Mutating a minibinder against CheX

The target is the chemotaxis protein CheX from a Deltaproteobacteria bacterium: MRTAVEAKMSTAAELCQNVQDLFGEAVSRALADIFSEMIPLPLGAAGDVEKRPEQFEDGFSALVGFVGDRRGLFGIHCNRELGQQCYQAMLGMDDDGTDEDIRDLVGEVANMLAGGVKAFLLDTGMSIEIAVPQVFSGGRYQVYLPAGGRWNGWVFQVNDAEILVELKLLD

The starting minibinder: MSELERQAARLAQAFAAAAGPNATATIEPYREEEDDDVYDTVVIEVTSDDGVFEIRIDELVRSR

Predicted structure:
């Protein structure tokens, strides 16, 4: 039950509680734009992820920090096969690319995702500044995020594989 | 310094910078044996006011 005073303070608190929802919508819209504009592959509907995967095999990852009205990081992860398919789709030719090519693609996707999220959030009155994406890959690696804060993950189906997008809010 | 170590050093520097003025980062390379396989491993660890952020990357060197 809410009073008039709580309603005004609750608007600020609801914006804070809605931050996860705003980021989720921002992520979904940004990724859909990327797959309509740069990577012409069908992007499936987002599925929620309850348990964060910590180990990756034959994968490509980008992590992007952000600060401002909120701070945290985004992660985007895919496996080699999907990375190659995205590269082929973007070029319109049957070329798997090198690991460097796929890392560059994943980095560009991360940059576009972060930019789209920033733009969407600004329209809602929230301002963040995006750091340069950090991209890495390997046959086997683990990523352990800080324990505190709030975590959300989304998987998007592309062909026979999935793209994992994650958000770690640290404030 | 190996390519794995160079990658790790770049990541450590970037993540520490992003984590804030009180953040520190280390990399620890070592060799791991697992059954018949030998890996070169690097652990990147960033400690900040938010806690510990860690990336571990294994590169297969030899399979017996």
């Amino acid at each position: 039950m809410r009073t008039a005073v709580e309603a005004k303070m609750s608007t600020a608190a609801e914006l804070c509680q809605n931050v996860q929802d705003l980021f989720g919508e921002a992520v979904s819209r940004a990724l859909a734009d990327i797959f309509s504009e740069m990577i012409p592959l069908p992007l499936g509907a987002a599925g929620d992820v309850e348990k964060r995967p910590e180990q990756f095999e034959d994968g490509f990852s980008a992590l992007v920090g952000f600060v401002g009205d909120r701070r945290g990081l985004f992660g985007i992860h895919c496996n080699r096969e999907l990375g190659q398919q995205c590269y082929q789709a973007m070029l319109g030719m049957d070329d798997d690319g090198t690991d460097e090519d796929i890392r560059d693609l994943v980095g560009e996707v991360a940059n576009m995702l972060a930019g789209g999220v920033k733009a969407f959030l600004l329209d809602t009155g929230m301002s963040i500044e995006i750091a340069v994406p950090q991209v890495f890959s390997g046959g086997r690696y683990q990523v352990y995020l800080p324990a505190g804060g709030r975590w959300n993950g989304w998987v998007f189906q592309v062909n026979d594989a999935e793209i994992l997008v994650e958000l770690k809010l640290l404030d | 310094m190996s390519e794995l170590e160079r990658q790790a050093a770049r990541l450590a520097q970037a993540f520490a910078a992003a984590a804030g003025p009180n953040a520190t980062a280390t990399i620890e390379p070592y060799r791991e044996e697992e059954d018949d396989d030998v890996y070169d491993t690097v652990v990147i660890e960033v400690t900040s006011d938010d806690g510990v952020f860690e990336i571990r990357i294994d590169e297969l060197v030899r399979s017996r």

All structures and binding effects described here are computed, and would take experiments to confirm.

The first mutant combines Leu11Lys, Tyr39Ile, Gly51His and Glu54Leu. In the starting binder, Leu11 rests on target Phe136, Tyr39 lies against target Arg140, Gly51 has no lasting contact, and Glu54 pairs backbones with target Tyr144. The set is predicted to weaken binding greatly, so the start remains the running best. The mutant cannot be placed reliably on CheX; a charged lysine beside a phenyl ring is one possible cause.

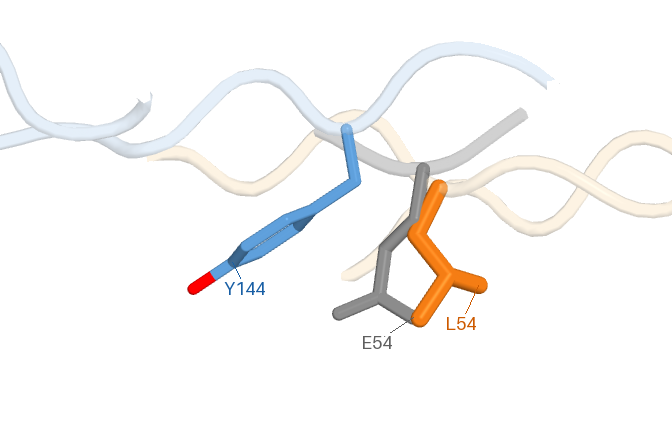
Glu54Leu, overlaid on the earlier pose beside target Tyr144, with the old side chain gray, the new one orange and the target blue. In every panel, a dashed line is a polar contact in that particular model; the discussion ignores those that don't recur across predictions.

Ala18Phe changes a residue in the binder's first helix that makes no consistent contact. It is predicted to strengthen binding and becomes the running best. The ring reaches target Gly65, Phe66, Val67, Arg71, Gly72, Leu73 and Leu170, and a backbone hydrogen bond forms to Arg71. The gain probably comes from covering a largely nonpolar patch that a methyl group cannot reach.

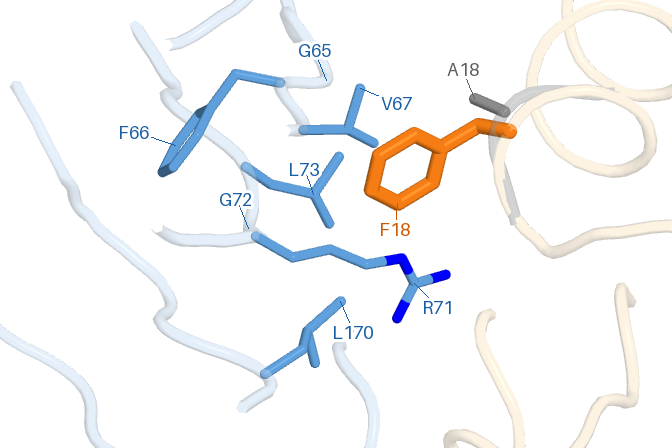
Ala18Phe with target Gly65, Phe66, Val67, Arg71, Gly72, Leu73 and Leu170.

Next come Ala19Phe, Tyr39Trp, Phe53Met and Glu54Ile. On the target, Ala19 only grazes Arg71, Tyr39 meets Arg140, Phe53 covers Leu63, Leu145 and Pro146, and Glu54 pairs with Tyr144. This mutant is superior by the score, and all four mutations join the running best. Phe19 now reaches from the helix to target Pro146 and Leu170, Met53 keeps only Pro146, and Trp39 and Ile54 retain their predecessors' partners. Binder Phe18 loses target Arg71 and Gly72, while binder Asp58 gains a backbone hydrogen bond to target Gly139. New nonpolar contact and longer strand pairing may both help, but no single mutation can be credited.

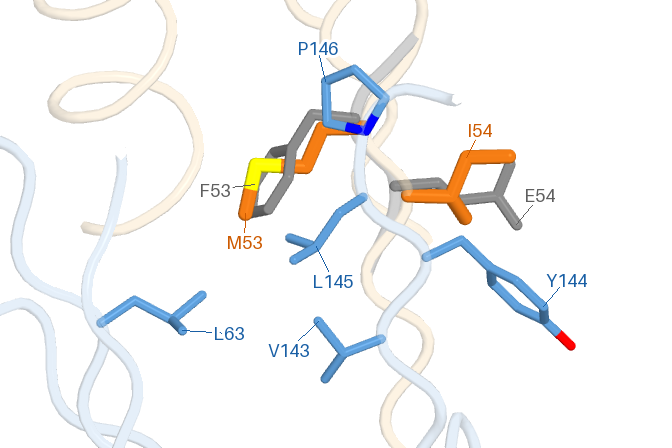
Phe53Met and Glu54Ile with target Leu63 and Val143 through Pro146.

Asp58Glu lengthens an acid in the binder's third strand that forms a salt bridge with target Arg140 and backbone hydrogen bonds with Gly139 and Arg140. Predicted binding is essentially unchanged, and the mutation is not kept. Glutamate preserves all these interactions, suggesting that the flexible arginine accommodates either length.

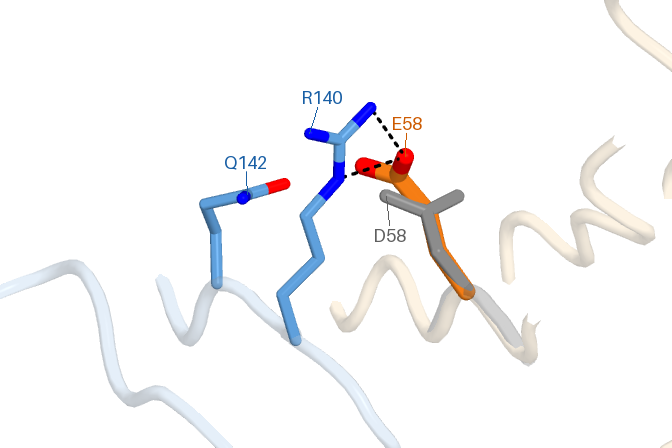
Asp58Glu with target Arg140 and Gln142.

Glu34Val, in the binder's first strand, removes another salt bridge to target Arg140. The mutant is level by the score, so Glu34 stays. Valine finds no lasting partner. The bridge seems dispensable, perhaps because binder Asp58 already pairs with that charge.

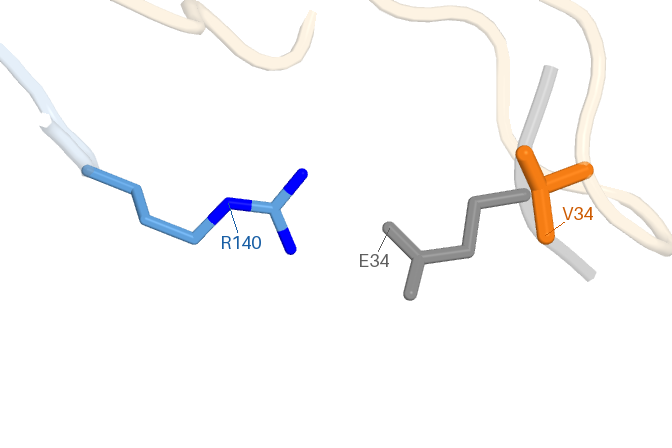
Glu34Val with target Arg140.

Glu3Asp shortens the acid near the start of the binder's helix that pairs with target Arg103. It makes no clear difference to predicted binding and is left behind. Aspartate forms the same salt bridge, so the extra reach appears unnecessary.

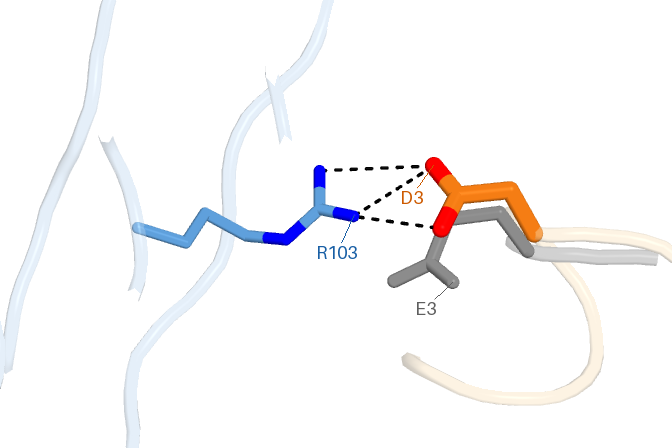
Glu3Asp with target Arg103.

Arg56Leu alters a third-strand residue that lies against target Gln142 and pairs with its backbone. The result is comparable by the score, and Arg56 remains. Leucine gives up the packing but keeps the backbone hydrogen bond, which is probably the more useful contact.

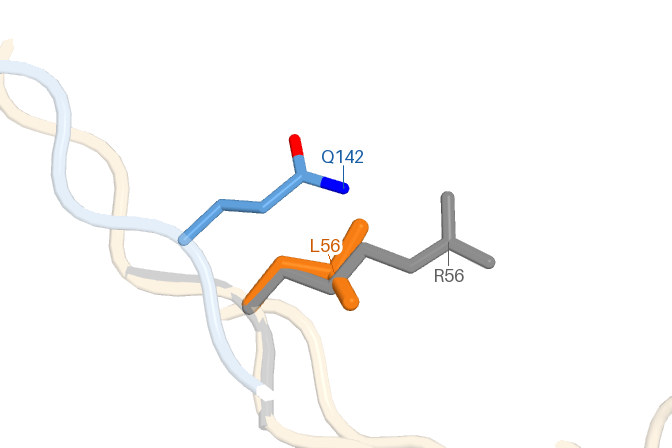
Arg56Leu with target Gln142.

Phe15His puts a smaller, more polar ring at a helix position touching target Leu63, Leu73 and Gln134. Binding is predicted to stay about the same, and the running best stands. Histidine loses Leu73 but holds the other two, which apparently suffices.

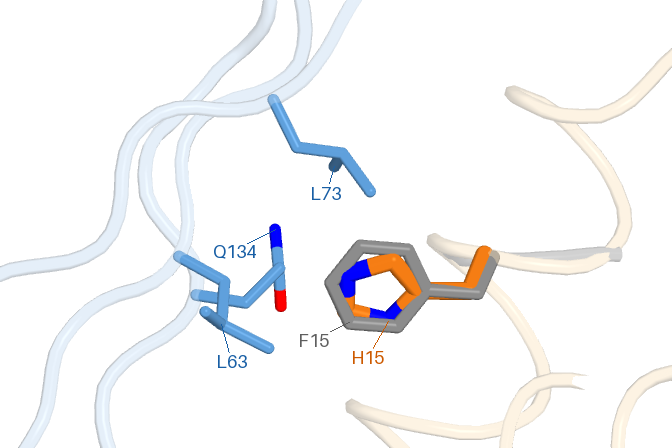
Phe15His with target Leu63, Leu73 and Gln134.

Glu3Asp returns alongside Phe19Leu, Trp39Tyr and Met53Trp. The old target partners are Arg103 for Glu3, Pro146 and Leu170 for Phe19, Arg140 for Trp39, and Pro146 for Met53. The combination is far inferior by the score and is discarded. Trp53 spreads over target Leu73, Leu145, Pro146 and Leu170, and Tyr39 still meets Arg140, but Asp3 and Leu19 scarcely reach CheX. Binder Phe15 and Phe18 also lose contacts. The bulky indole may crowd out the helix while leucine underfills its site, though these effects cannot be separated.

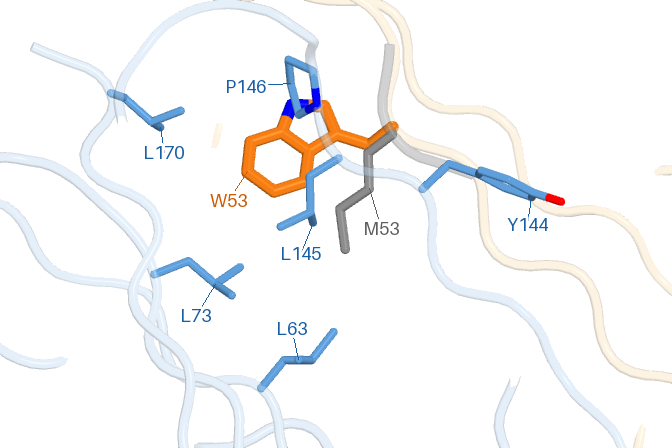
Met53Trp with target Leu63, Leu73, Tyr144, Leu145, Pro146 and Leu170.

Phe18Trp enlarges the binder ring that sits on target Gly65, Phe66, Leu73 and Leu170. Predicted binding hardly moves, so Phe18 is retained. Tryptophan adds target Val67, Arg71 and Gly72, but binder Phe15 loses Leu73 and binder Phe19 loses Leu170. The larger ring may simply gain what its neighbours give up.

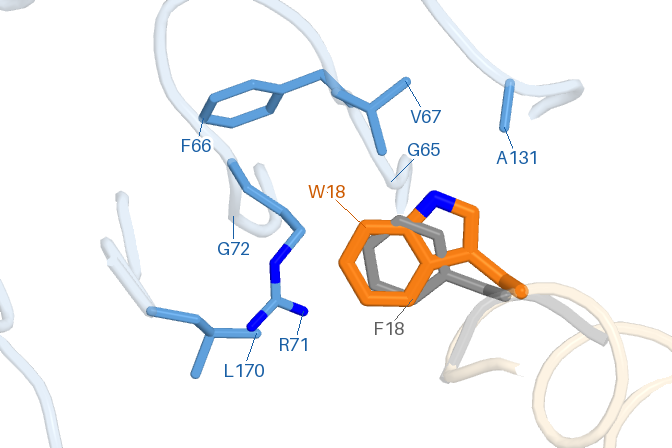
Phe18Trp with target Gly65, Phe66, Val67, Arg71, Gly72 and Leu170.

Another mutant carries Glu3Ser, Glu34Gln, Val52Phe and Ile57Thr. The two glutamates bridge to target Arg103 and Arg140, Val52 skims target Tyr144 through Pro146, and Ile57 nestles against target Phe136 and Tyr141. These mutations are predicted to weaken binding sharply and are dropped. Both salt bridges go, Phe52 makes only glancing contact, and both Thr57 and binder Gln7 lose Phe136. Since the Glu34 bridge is dispensable alone, the likelier causes are uncovering Phe136 and releasing Arg103.

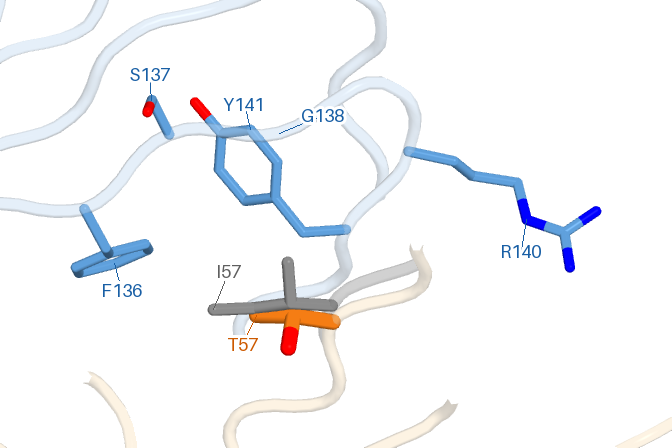
Ile57Thr with target Phe136, Ser137, Gly138, Arg140 and Tyr141.

Ala14Ser adds a hydroxyl where the binder's helix meets target Gln134. It is equivalent by the score and is not adopted. Serine keeps the contact and forms a hydrogen bond to Gln134, which may only repay the cost of taking both polar groups away from water.

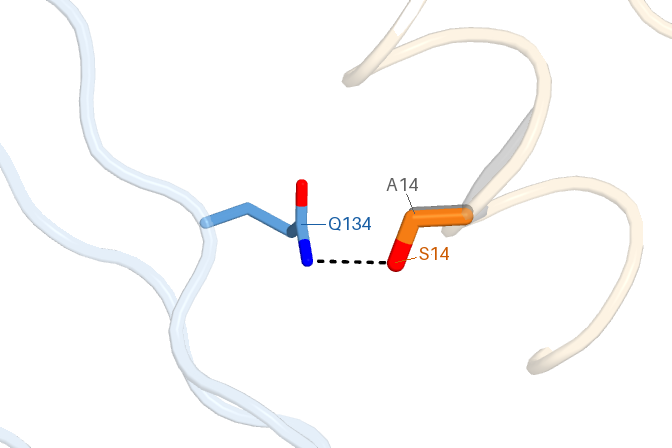
Ala14Ser with target Gln134.

Ile54Lys places a charge on the binder strand where it pairs with and leans on target Tyr144. The predicted effect on binding is neutral, and Ile54 stays. Both interactions survive, plausibly because the backbone bond needs no particular side chain and lysine's methylenes can lie along the ring.

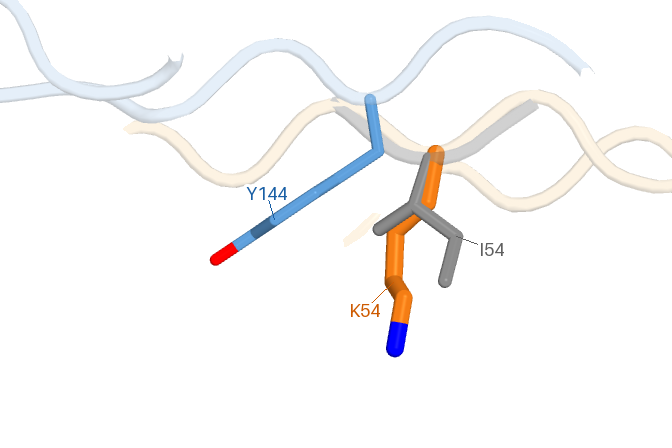
Ile54Lys with target Tyr144.

Gln7Tyr, Leu11Phe, Phe18Glu and Ile55Val are made together. Binder Gln7, Leu11 and Ile55 surround target Phe136, Gln7 also bonds to the backbone of target Ser137, and Phe18 covers the patch around target Phe66. The mutant is markedly inferior by the score and goes no further. Tyr7, Phe11 and Val55 all still touch Phe136, but Glu18 leaves Phe66, Leu73 and Leu170, instead touching target Ala131 and hydrogen bonding to Gln134 and the Gly65 backbone. The salt bridge to target Arg103 also disappears. Trading a ring for a charge on a nonpolar patch is the leading suspect, although it is not tested alone.

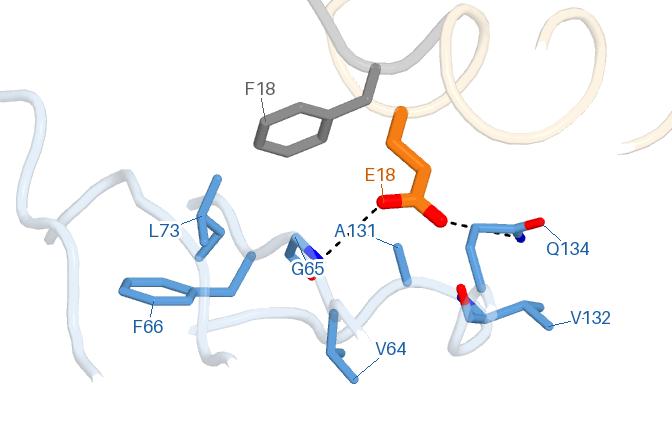
Phe18Glu with target Gly65, Phe66, Leu73, Ala131 and Gln134.

Ala14Thr replaces the binder methyl group beside target Gln134 with a branched, polar side chain. Predicted binding is much as before, and alanine is kept. Like serine, threonine adds a hydrogen bond to Gln134, so the site seems to accept small residues without rewarding polarity.

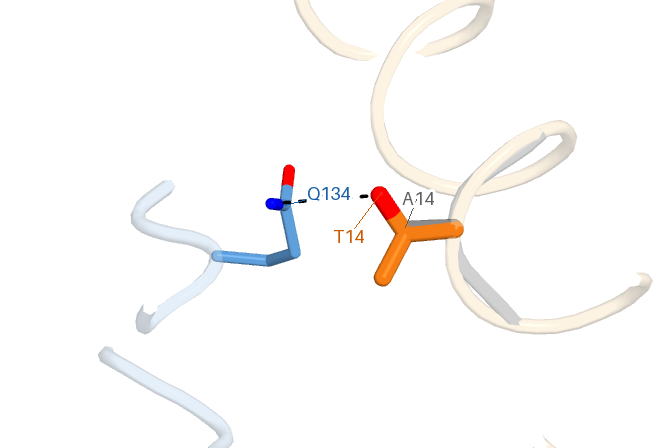
Ala14Thr with target Gln134.

The next set is Phe19Val, Val52Leu, Ile55Val and Arg56Tyr. Beforehand, Phe19 covers target Pro146 and Leu170, Val52 brushes the target stretch around Leu145, Ile55 meets target Phe136, and Arg56 pairs with target Gln142. The set is predicted to weaken binding substantially and is rejected. Val19 exchanges its packing for a backbone hydrogen bond to target Arg71, Val55 shifts to target Val143, and Leu52 stays peripheral. Tyr56 adds contact with target Tyr144, but binder Glu3 and Gln7 lose their polar links. Shrinking two nonpolar side chains probably costs more than the new contacts return.

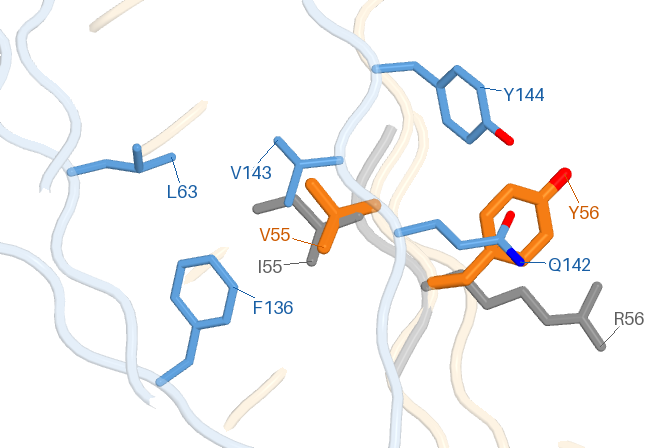
Arg56Tyr and Ile55Val with target Leu63, Phe136, Gln142, Val143 and Tyr144.

Ile55Leu moves the branch point of a strand side chain resting on target Phe136. By the score it is on a par with the running best, which stays in place. Leucine holds Phe136, although binder Phe15 slips off target Leu73. Either shape appears workable at this size.

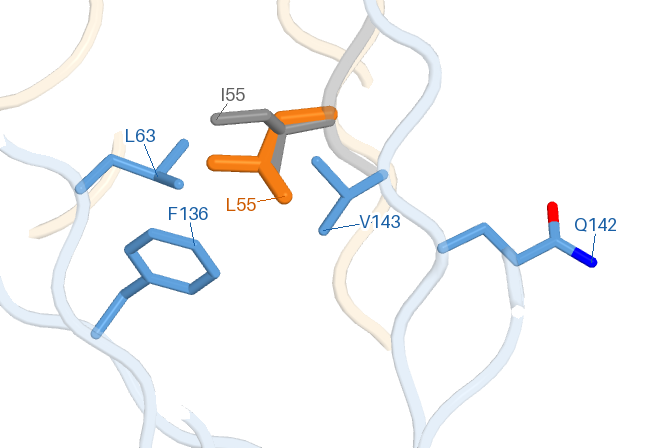
Ile55Leu with target Leu63, Phe136, Gln142 and Val143.

Leu11Ile, Met53Arg, Ile54Val and Ile55Val change both helix and strand. Leu11 and Ile55 flank target Phe136, Met53 touches target Pro146, and Ile54 pairs with target Tyr144. This mutant is far inferior by the score and is set aside. Arg53 still touches Pro146 but lies near target Arg71, Val54 loses the backbone pairing, and Val55 moves from Phe136 to Pro146. Ile11 keeps Phe136 and adds target Gln134. The strand seems to have slid, perhaps through repulsion between the arginines together with looser packing by the valines.

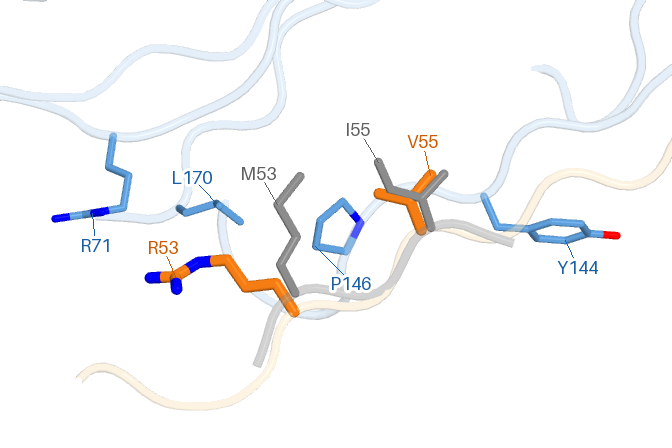
Met53Arg and Ile55Val with target Arg71, Tyr144, Pro146 and Leu170, the old binder overlaid on the new pose.

Glu3Asn, Arg10Tyr, Trp39Glu and Ile57Ser arrive together. On the target, Glu3 pairs with Arg103, Arg10 bonds to the Val135 backbone, Trp39 lies against Arg140, and Ile57 contacts Phe136 and Tyr141. The mutations are predicted to weaken binding greatly, leaving the running best unchanged. Asn3, Tyr10 and Glu39 make no sustained contact, and Ser57 keeps only Tyr141. Binder Leu60 picks up target Phe136, but Gln7 lets go of it. The combined loss of packing and polar links is the likely cause, with no one mutation isolated.

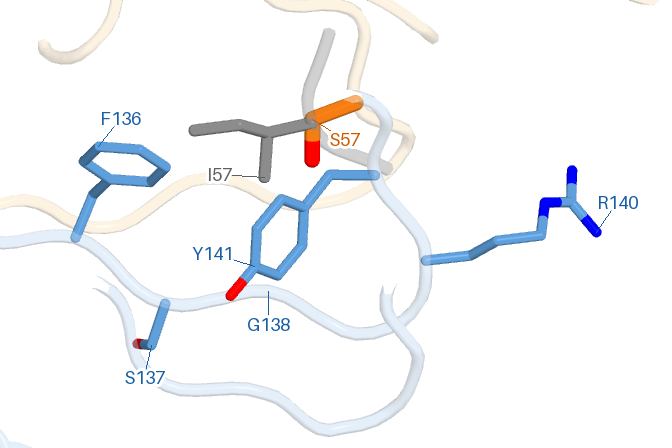
Ile57Ser with target Phe136, Ser137, Gly138, Arg140 and Tyr141.

The best design overall carries Ala18Phe, Ala19Phe, Tyr39Trp, Phe53Met and Glu54Ile. It is far superior to the start by the score, and its interface is predicted with confidence.

Its sequence: MSELERQAARLAQAFAAFFGPNATATIEPYREEEDDDVWDTVVIEVTSDDGVMIIRIDELVRSR

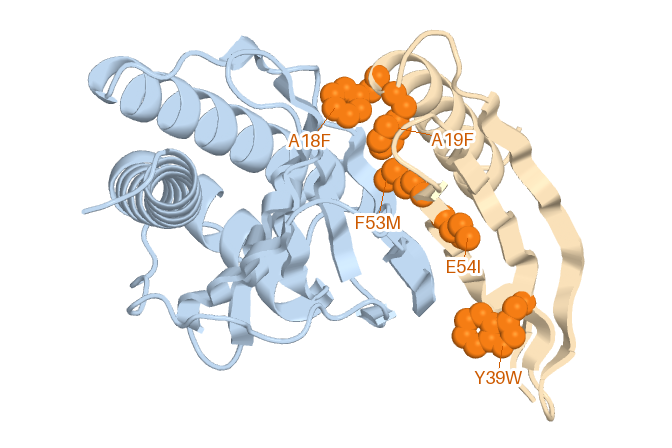
The final complex, with CheX pale blue, the binder pale orange and side chains that differ from the start as orange spheres.

Against CheX, the predictions favor a binder that pairs a strand with target Gly139 through Tyr144 and covers the neighbouring nonpolar surface with a helix. Binder positions 54, 56 and 58 supply the backbone hydrogen bonds and tolerate the single substitutions tried. The clearest gain is an aromatic ring at binder position 18, over target Gly65, Phe66, Leu73 and Leu170, where phenylalanine and tryptophan do about equally well. Less directly, the combined mutants support phenylalanine at 19 and an uncharged, moderately sized residue at 53 near target Pro146, an aromatic at 39 against target Arg140, and isoleucine-sized nonpolar side chains at 55 and 57 around target Phe136. Either acid at binder position 3 can pair with target Arg103.

The predictions give little reward for an extra hydrogen bond to target Gln134 or a second salt bridge to target Arg140. They disfavor combinations that put charge at binder positions 11, 18 or 53, shrink 19 or 55, or make 57 small and polar, although each of those changes is seen only alongside others.